# Side-chain replacements in a minibinder against a Halobaculum oxidoreductase

The target is a molybdopterin-dependent oxidoreductase from Halobaculum, possibly a single domain of it.

Target sequence: MDALESHPVPDTVDPNGWRLHVTGAVSQPLRLALEDLRALPCGDFSDDFTCVEGWRARDLSWHGVSVGSVLGRAKPTQHGTDVLVRAMDGDYASSFPLDHARSALIAIELEGEAVPLEHGGPARLVPTGGDADCWESVKWGSEIEVLTANPTDRDTAETIALNRGSTPTE

Starting binder sequence: GYYEARERLLELAEKHDKRLFELFRNLVEKKGPNLSPVQKRVLRRIAKKRRPPKKVRKALERFIEELERLQQ

Co-folded model of the target and the binder:
């Protein structure tokens, strides 16, 4: 498998006027436009995505800003323990321990071009840790919330990933 | 064996992380010995992210080991 799957773009996804919000247990909440992200230190990552179905996309080249750089601006308080990254569509959210989250990439380019809307643009959360799966990626990322407790049932991505592994297609 | 490992996992999860307990119990009751490789992988990842006590993580690995022995 060497191509990233695309899915219909929900009507709630509107790239015009897009902002990345950083909220929660931070001393300096943020509302970042694409140009604000481009002004931060950027990096490149090649990434193999392993999906719930066991396939993987290879040779994908992402360019963007680390969650760690963004959090450096927002300054999590001493009570922050986790982040919850929420998609613009309102329902998809994936969580990470705060220290693990710092290495994840807020990707704004794929293969040298802006991330296509059908692949999660204008910004896609891409985990860069060695053991993360593609279901932890967040297309159309719009909010990074710093939490002070276990995400409980707010991490909807994990429930979806378990259901895809167990539910027969009918 | 499988049943002992399953019960130990559920007992420890219930004591330490109610959300993990709900996820494990629901999945074990629904699938039992027929958990897929994908589901095992997702469970391991969820447990790692939620950082339950070491004994819960060890109980999960023991459960998966016994399950895989049963599935062979």
């Amino acid at each position: 498998m060497d191509a990233l799957e695309s899915h219909p773009v929900p009507d709630t996804v509107d790239p015009n006027g897009w902002r990345l919000h950083v909220t929660g247990a931070v001393s300096q909440p943020l509302r970042l436009a694409l140009e604000d992200l481009r002004a931060l230190p950027c990096g490149d990552f090649s990434d193999d995505f392993t999906c719930v179905e066991g396939w993987r996309a290879r040779d994908l080249s992402w360019h963007g800003v680390s969650v760690g750089s963004v959090l450096g601006r927002a300054k999590p308080t001493q009570h922050g323990t986790d982040v919850l990254v929420r998609a613009m569509d309102g329902d998809y959210a994936s969580s990470f321990p705060l220290d693990h989250a710092r290495s994840a990439l807020i990707a704004i380019e794929l293969e040298g071009e802006a991330v296509p809307l059908e692949h999660g643009g204008p910004a896609r959360l891409v985990p860069t840790g060695g053991d993360a799966d593609c279901w932890e990626s967040v297309k159309w990322g719009s909010e990074i919330e710093v939490l002070t407790a276990n995400p409980t049932d707010r991490d909807t991505a994990e429930t979806i990933a378990l259901n895809r592994g167990s539910t027969p297609t009918e | 064996g499988y049943y002992e490992a399953r019960e130990r996992l559920l007992e420890l999860a219930e004591k330490h992380d109610k959300r993990l307990f709900e996820l494990f119990r629901n999945l074990v009751e629904k699938k039992g010995p027929n958990l897929s490789p994908v589901q095992k992988r997702v469970l391991r990842r969820i447990a790692k992210k939620r950082r339950p006590p070491k004994k819960v993580r060890k109980a999960l690995e023991r459960f998966i080991e016994e399950l895989e022995r049963l599935q062979q």

All structures and binding effects described here are computed, not measured.

## The binder's second and third helices

In the first round, replacing binder arginine 41 and isoleucine 46 with leucines is predicted to loosen binding greatly. In the starting design, Arg41 forms a salt bridge with target Asp133 and rests against Thr50, while Ile46 packs against target Glu158 and Leu162. Leucine cannot supply the charge of the former and branches differently from the latter. The variant has no reliable modelled placement, and either replacement could be responsible.

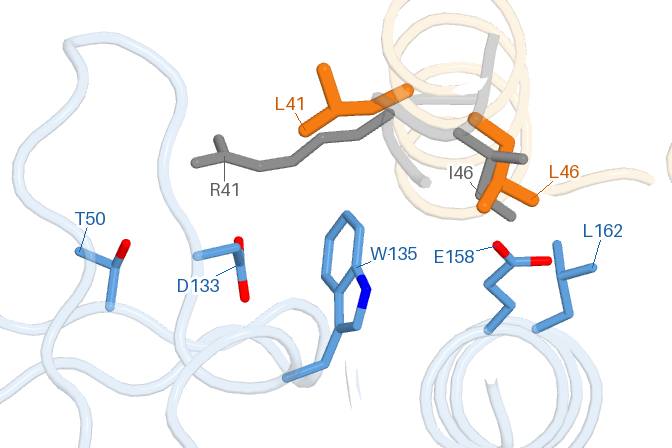
Arginine 41 and isoleucine 46 to leucine beside target Asp133, Glu158 and Leu162, with old side chains gray, new ones orange and target residues blue. Dashes in these pictures mark polar contacts in a single prediction; the text goes by what most predictions agree on, which may be fewer bonds.

For binder leucine 23 and arginine 50 both changed to asparagine, the predicted outcome is a loss of affinity. Asn23 hydrogen-bonds to target Glu158, which Leu23 only packs against, and also touches Leu162. Arg50, however, has a salt bridge to target Glu158 and hydrogen bonds to Asn150 and the Thr152 backbone, whereas the short, neutral Asn50 merely grazes Asn150. The new hydrogen bond seems insufficient compensation.

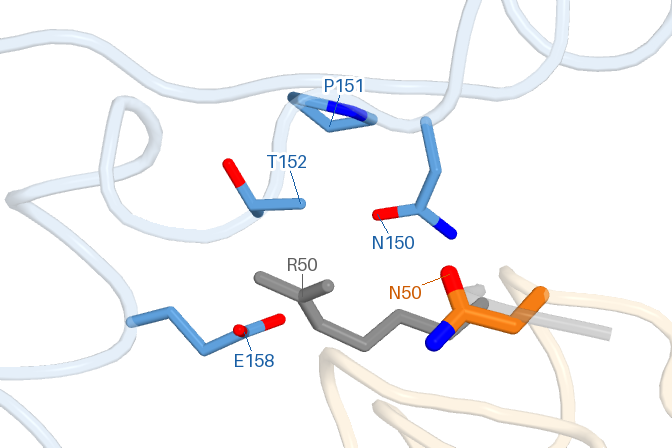
Arginine 50 to asparagine, with target Asn150, Pro151, Thr152 and Glu158.

With binder arginine 19 to asparagine and lysine 31 to phenylalanine, the binding outlook is likely positive. Asn19 still touches target Thr152 but lacks the arginine's contact with Asp153 and hydrogen bond to Thr159. Phe31 lies against target Pro168, where Lys31 lies against Ser166, and proline is a good partner for an aromatic ring. Nearby, binder Leu27 reaches target Leu162 and binder Lys30 hydrogen-bonds to target Asn163. These additions may outweigh the losses at position 19. Both replacements are carried forward.

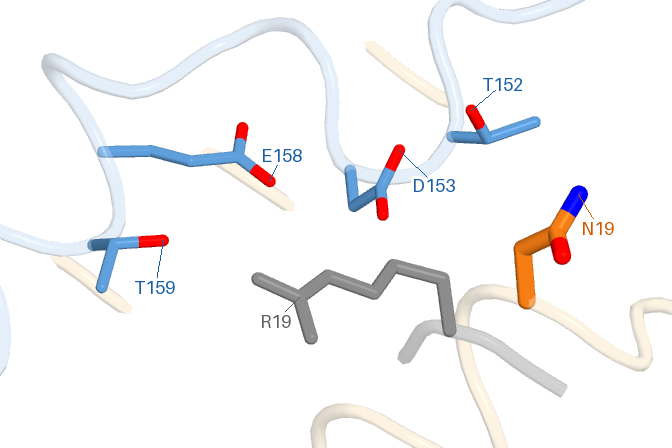
Arginine 19 to asparagine, with target Thr152, Asp153, Glu158 and Thr159.

## Around target Leu162 and the adjoining loop

The modelled effect of binder leucine 27 to lysine on engagement of the target is a large loss. Lysine still packs against target Leu162, but it brings a charge to a nonpolar contact, which is probably costly. Binder Lys30 also loses its hydrogen bond to target Asn163, although binder Asp17 gains one to target Asn150.

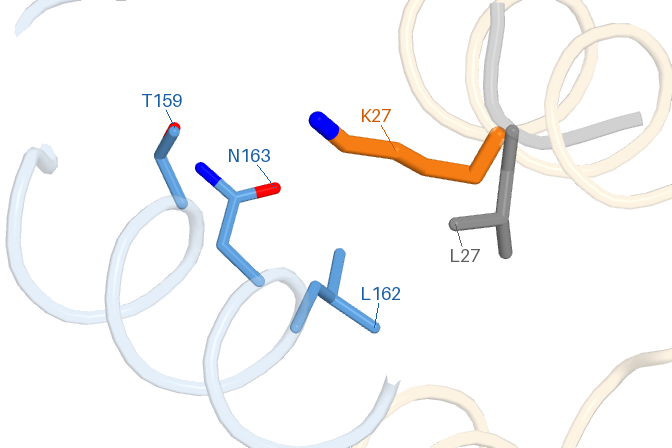
Leucine 27 to lysine, with target Thr159, Leu162 and Asn163.

Given binder phenylalanine 31 to glutamate and glutamine 39 to serine, the variant is expected to bind far less well than the best design so far. Glutamate replaces the ring against target Pro168 with a carboxylate. Serine is probably too short to reproduce the hydrogen bonds from Gln39 to target Ser166 and the Leu162 backbone. The variant's position on the target is uncertain, so these explanations rest on the earlier contacts alone.

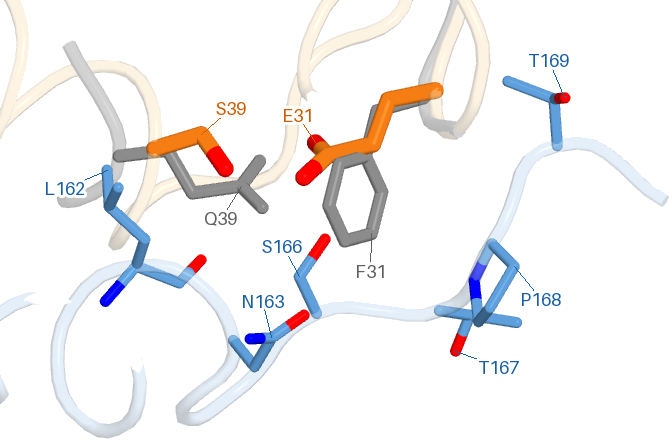
Phenylalanine 31 to glutamate and glutamine 39 to serine, overlaid on the earlier design's pose near target Leu162, Ser166 and Pro168.

## The third helix and target Trp135 and Glu136

Introduced into the best design so far, binder valine 42 to lysine and lysine 49 to arginine are predicted to weaken binding sharply, leaving no dependable model of the complex. Val42 sits against target Trp135, Ala161 and Leu162, a nonpolar patch that should accommodate a long, charged side chain poorly. Lys49 forms salt bridges with target Glu136 and Asp155, hydrogen-bonds to the Ser95 backbone and touches Pro97. Arginine keeps the charge but may not fit the same geometry.

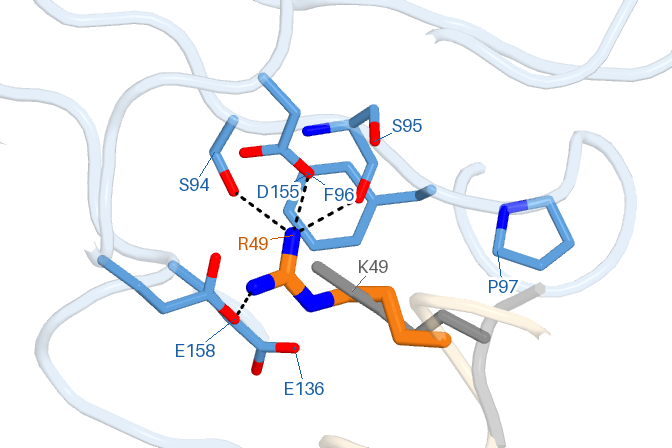
Lysine 49 to arginine, with target Ser95, Pro97, Glu136 and Asp155.

## Along the second helix

For binder asparagine 19 to aspartate, the prediction is essentially no change in affinity. Both side chains rest on target Thr152, and binder Arg50 gains a contact with target Asn150. With a side chain this short, the added negative charge appears to matter little. Asn19 stays.

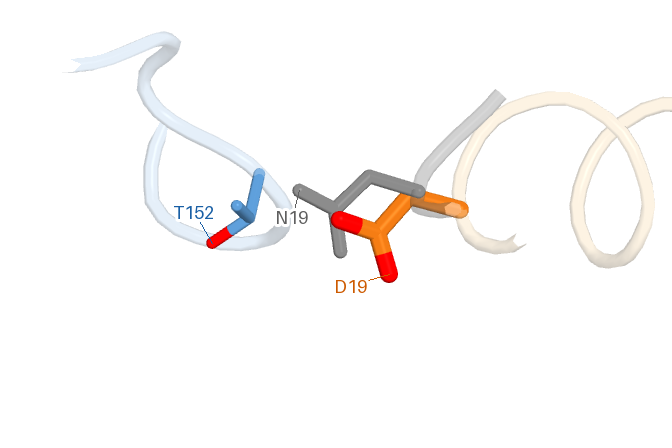
Asparagine 19 to aspartate, with target Thr152.

The binding outlook for binder leucine 27 to valine with phenylalanine 31 to tyrosine is likely negative. The smaller Val27 still touches target Leu162. Tyr31 leaves target Pro168, instead hydrogen-bonding to Asn163 and packing against Ser166, while binder Lys30 loses its own bond to Asn163. Farther away, binder Lys49 loses target Pro97 and its salt bridge to Glu136. Tyrosine may compete with Lys30, although reduced packing by valine could also contribute.

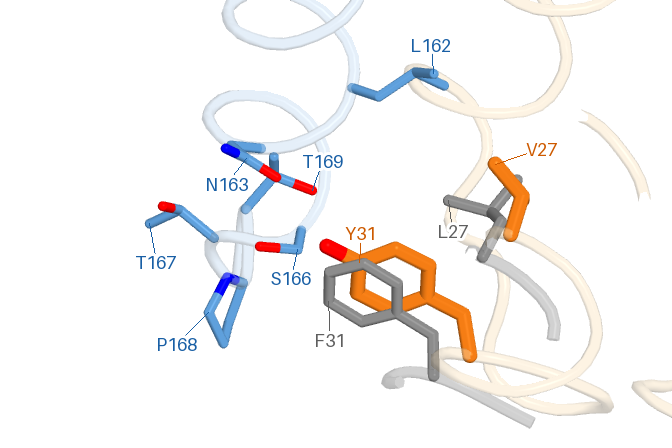
Leucine 27 to valine and phenylalanine 31 to tyrosine, with target Leu162, Asn163, Ser166 and Pro168.

## The two ends of the third helix

The computed result of binder lysine 48 to asparagine and arginine 51 to lysine is a large drop in target engagement. Lys48 forms a salt bridge with target Asp131, and Arg51, in the following loop, pairs with target Asp82 and lies against Pro97. Neither new residue holds a steady contact. Since position 51 remains positive, reach or the shape of the charged group seems to matter there as well.

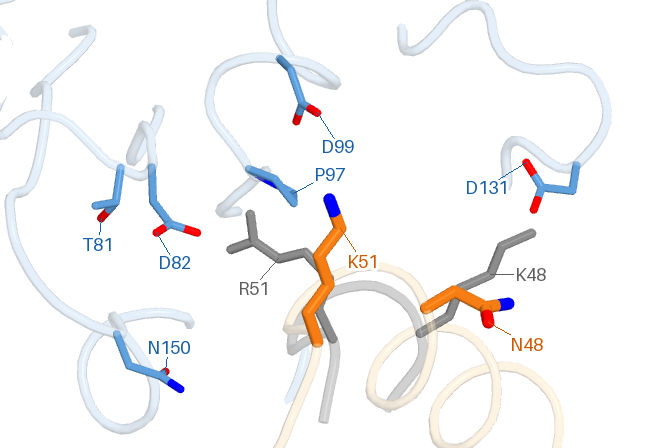
Lysine 48 to asparagine and arginine 51 to lysine, with target Asp82, Pro97 and Asp131.

Given binder valine 38 to phenylalanine, the variant is expected to surpass the best design so far in binding. Valine touches only target Val52, whereas the ring extends to Trp135 and Ala161, plausibly covering nonpolar surface that valine leaves exposed. Binder Phe31 also gains contacts with target Asn163 and Gly165. Phe38 is carried forward.

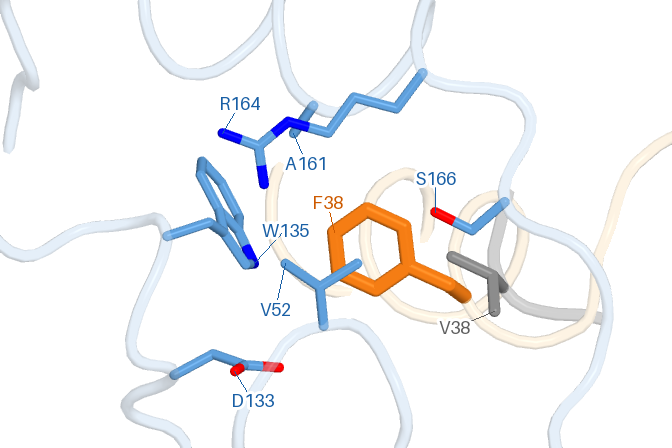
Valine 38 to phenylalanine, with target Val52, Trp135 and Ala161.

Built into that design, binder phenylalanine 38 to tyrosine and arginine 50 to glutamate are predicted to loosen binding greatly. No convincing placement emerges. Tyrosine adds a hydroxyl to a ring lying among nonpolar target side chains, and glutamate puts a negative charge where Arg50 pairs with target Glu158. Repulsion is a plausible cause, but the effect of tyrosine alone remains unknown.

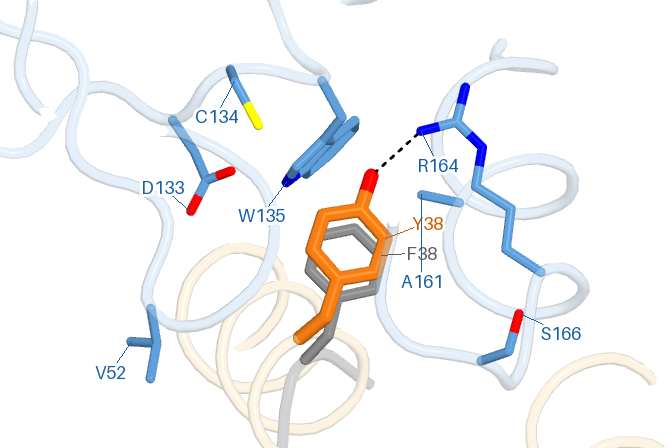
Phenylalanine 38 to tyrosine, with target Val52, Trp135 and Ala161.

## The target segment from Asn150 to Thr159

For binder aspartate 17 to asparagine and asparagine 19 to arginine, the predicted outcome is a gain of affinity. Asp17 has no steady contact, and Asn17 only brushes target Asn150. The restored Arg19 goes well beyond asparagine's contact with target Thr152: it hydrogen-bonds to that residue's backbone and to Thr159, packs against Asp153 and forms a salt bridge with Glu158. Both replacements make the binder more positive near an acidic surface, so both may help, and both are carried forward.

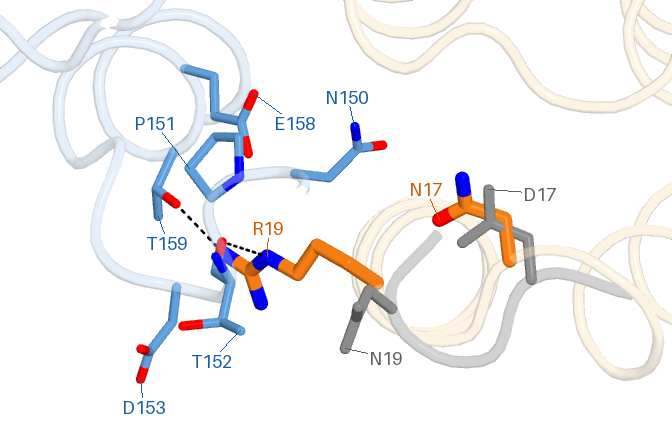
Aspartate 17 to asparagine and asparagine 19 to arginine, with target Asn150, Thr152, Asp153, Glu158 and Thr159.

For binder arginine 50 to histidine, the binding outlook is likely negative. Histidine touches and hydrogen-bonds to target Glu158, but gives up the salt bridge, the bond to the Thr152 backbone and the packing against Asn150 and Pro151. Binder Lys49 also loses contact with target Pro97. Together with the asparagine and glutamate variants, this suggests that the site favors a long, positive side chain.

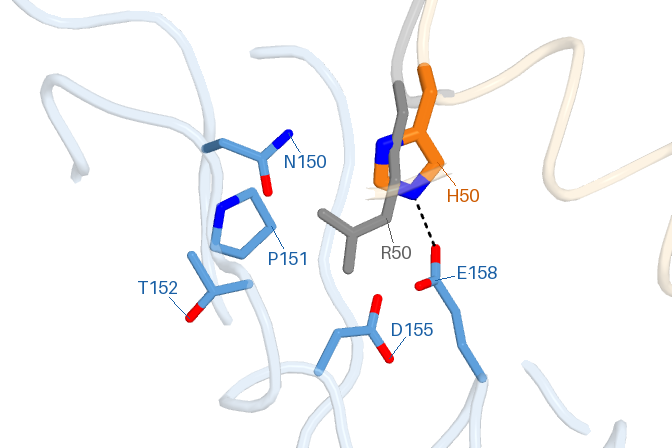
Arginine 50 to histidine, with target Asn150, Pro151, Thr152 and Glu158.

## The target segment from Glu158 to Thr169

The modelled effect of binder phenylalanine 31 to glutamine and isoleucine 46 to methionine is a large loss of engagement. Phe31 by now spans target Asn163, Ser166, Thr167 and Pro168, whereas glutamine makes only marginal contact with Asn163. Met46 keeps isoleucine's partners, target Glu158 and Leu162. Hydrogen bonds from binder Arg19 to target Thr159 and from binder Lys30 to target Asn163 also disappear. The contacts point toward the missing ring, without excluding a cost from methionine.

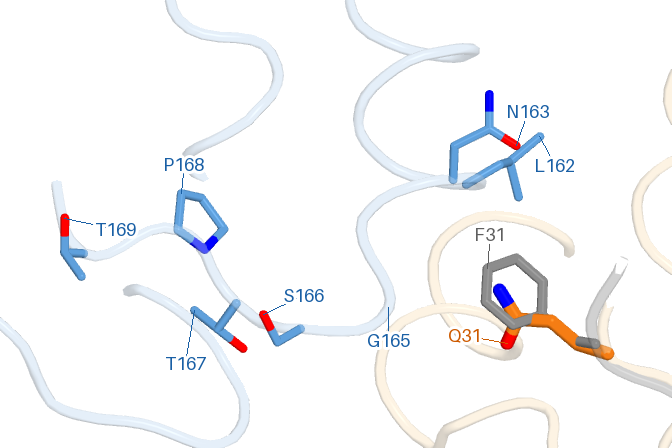
Phenylalanine 31 to glutamine, with target Asn163, Ser166, Thr167 and Pro168.

Given binder leucine 23 to glutamine, the variant is expected to fall short of the best design so far in binding. Glutamine keeps the contact with target Leu162 and, like asparagine earlier, hydrogen-bonds to Glu158. However, binder Arg19 loses its bond to target Thr159, binder Arg50 its bond to the target Thr152 backbone, and binder Arg51 its salt bridge with target Asp82. A polar group here may disturb the neighboring arginines while covering Leu162 less effectively.

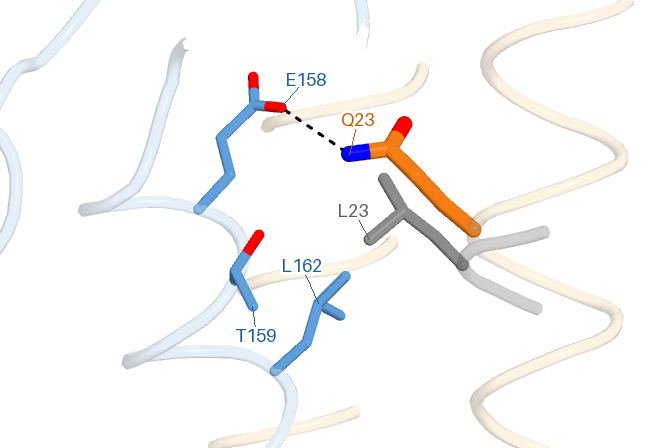
Leucine 23 to glutamine, with target Glu158, Thr159 and Leu162.

Placed in the best design so far, binder lysine 30 to histidine and arginine 41 to lysine are predicted to weaken binding substantially. Lys30 hydrogen-bonds to target Asn163, packs against Pro168 and shares a backbone hydrogen bond with Thr169, but His30 has no lasting contact. Lys41 preserves the salt bridge with target Asp133. Binder Arg19 and Arg50 again lose hydrogen bonds, and binder Arg51 switches from target Asp82 to Asp99. Position 30 is the likelier cause, though it is not tested alone.

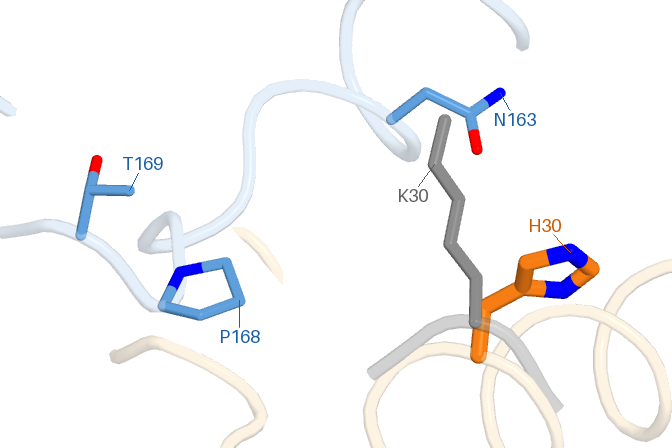
Lysine 30 to histidine, with target Asn163, Pro168 and Thr169.

## The third helix and the loop before it

For binder glycine 32 to serine and lysine 49 to phenylalanine, the predicted outcome is a large loss of affinity, with no trustworthy placement on the target. Gly32 only skims target Thr169, but serine could restrict the binder loop's conformation. Phenylalanine can form neither Lys49's salt bridges to target Glu136 and Asp155 nor its hydrogen bond to the Ser95 backbone, and a bulky nonpolar ring probably suits that acidic site poorly.

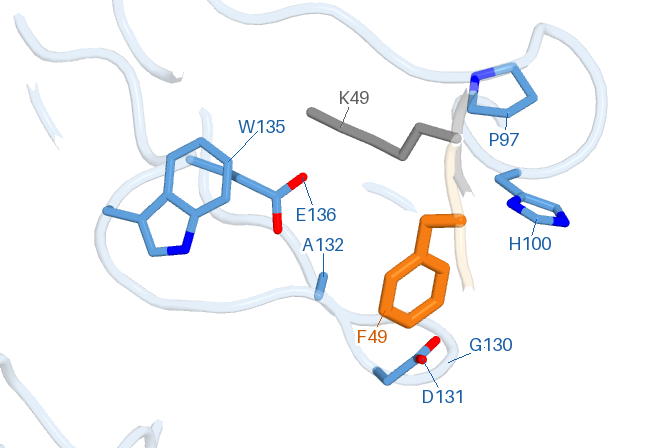
Lysine 49 to phenylalanine, overlaid on the earlier design's pose near target Pro97, Asp131, Trp135 and Glu136.

The binding outlook for binder phenylalanine 38 to valine is likely negative, by a wide margin. Valine touches target Val52 and Gly165 but no longer reaches Trp135 or Ala161. Binder Phe31 also loses target Asn163, and binder Arg19 loses target Asp153 and Thr159. This reversal agrees with the earlier single replacement and suggests that the ring helps seat the wider interface.

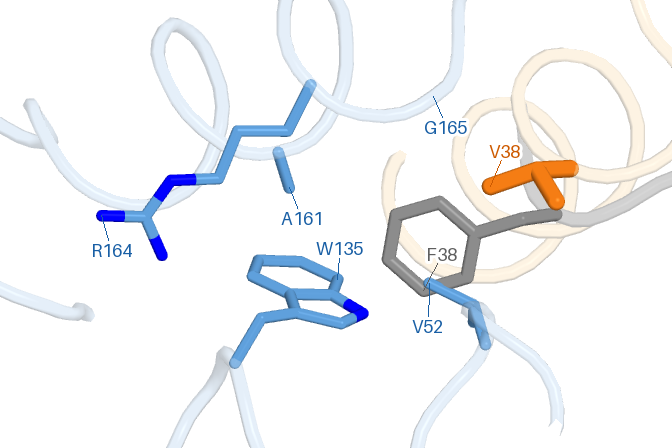
Phenylalanine 38 to valine, with target Val52, Trp135, Ala161 and Gly165.

## The complex as a whole

The best design overall differs from the start by aspartate 17 to asparagine, lysine 31 to phenylalanine and valine 38 to phenylalanine. It is predicted to bind far better than the starting design, and its interface is modelled with confidence.

Final binder sequence: GYYEARERLLELAEKHNKRLFELFRNLVEKFGPNLSPFQKRVLRRIAKKRRPPKKVRKALERFIEELERLQQ

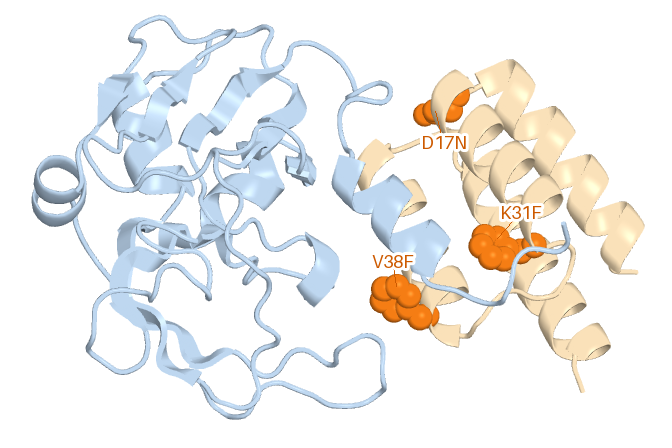
The whole final complex, with the target pale blue, the binder pale orange and the side chains that differ from the start as orange spheres.

## What the target favors

The predictions favor a nonpolar center. Binder Phe38 and Val42 cover target Trp135 and Ala161, while binder Leu23, Leu27, Val42, Leu43 and Ile46 surround target Leu162. Phenylalanine at position 38 has the clearest support, having been tested alone in both directions. On the adjoining target loop, the models favor binder Phe31 and Lys30 against Asn163 and Pro168, with binder Gln39 hydrogen-bonded to the target Leu162 backbone.

Around this center, they favor long, positive side chains facing the target's acids. Binder Arg19 and Arg50 pair with target Glu158, Arg41 with Asp133, Arg45 with Asp131 and Glu136, Lys48 with Asp131, Lys49 with Glu136 and Asp155, and Arg51 with Asp82. Much of this evidence comes from paired replacements, and Leu43 and Arg45 are supported only by their contacts.

The predictions disfavor polar or charged groups against target Leu162, a small side chain at binder position 38, loss of the phenylalanine at 31, and shorter, neutral or acidic residues at 50. Even exchanges between lysine and arginine warrant caution, and a new hydrogen bond is not expected to help when it comes at the expense of neighboring contacts.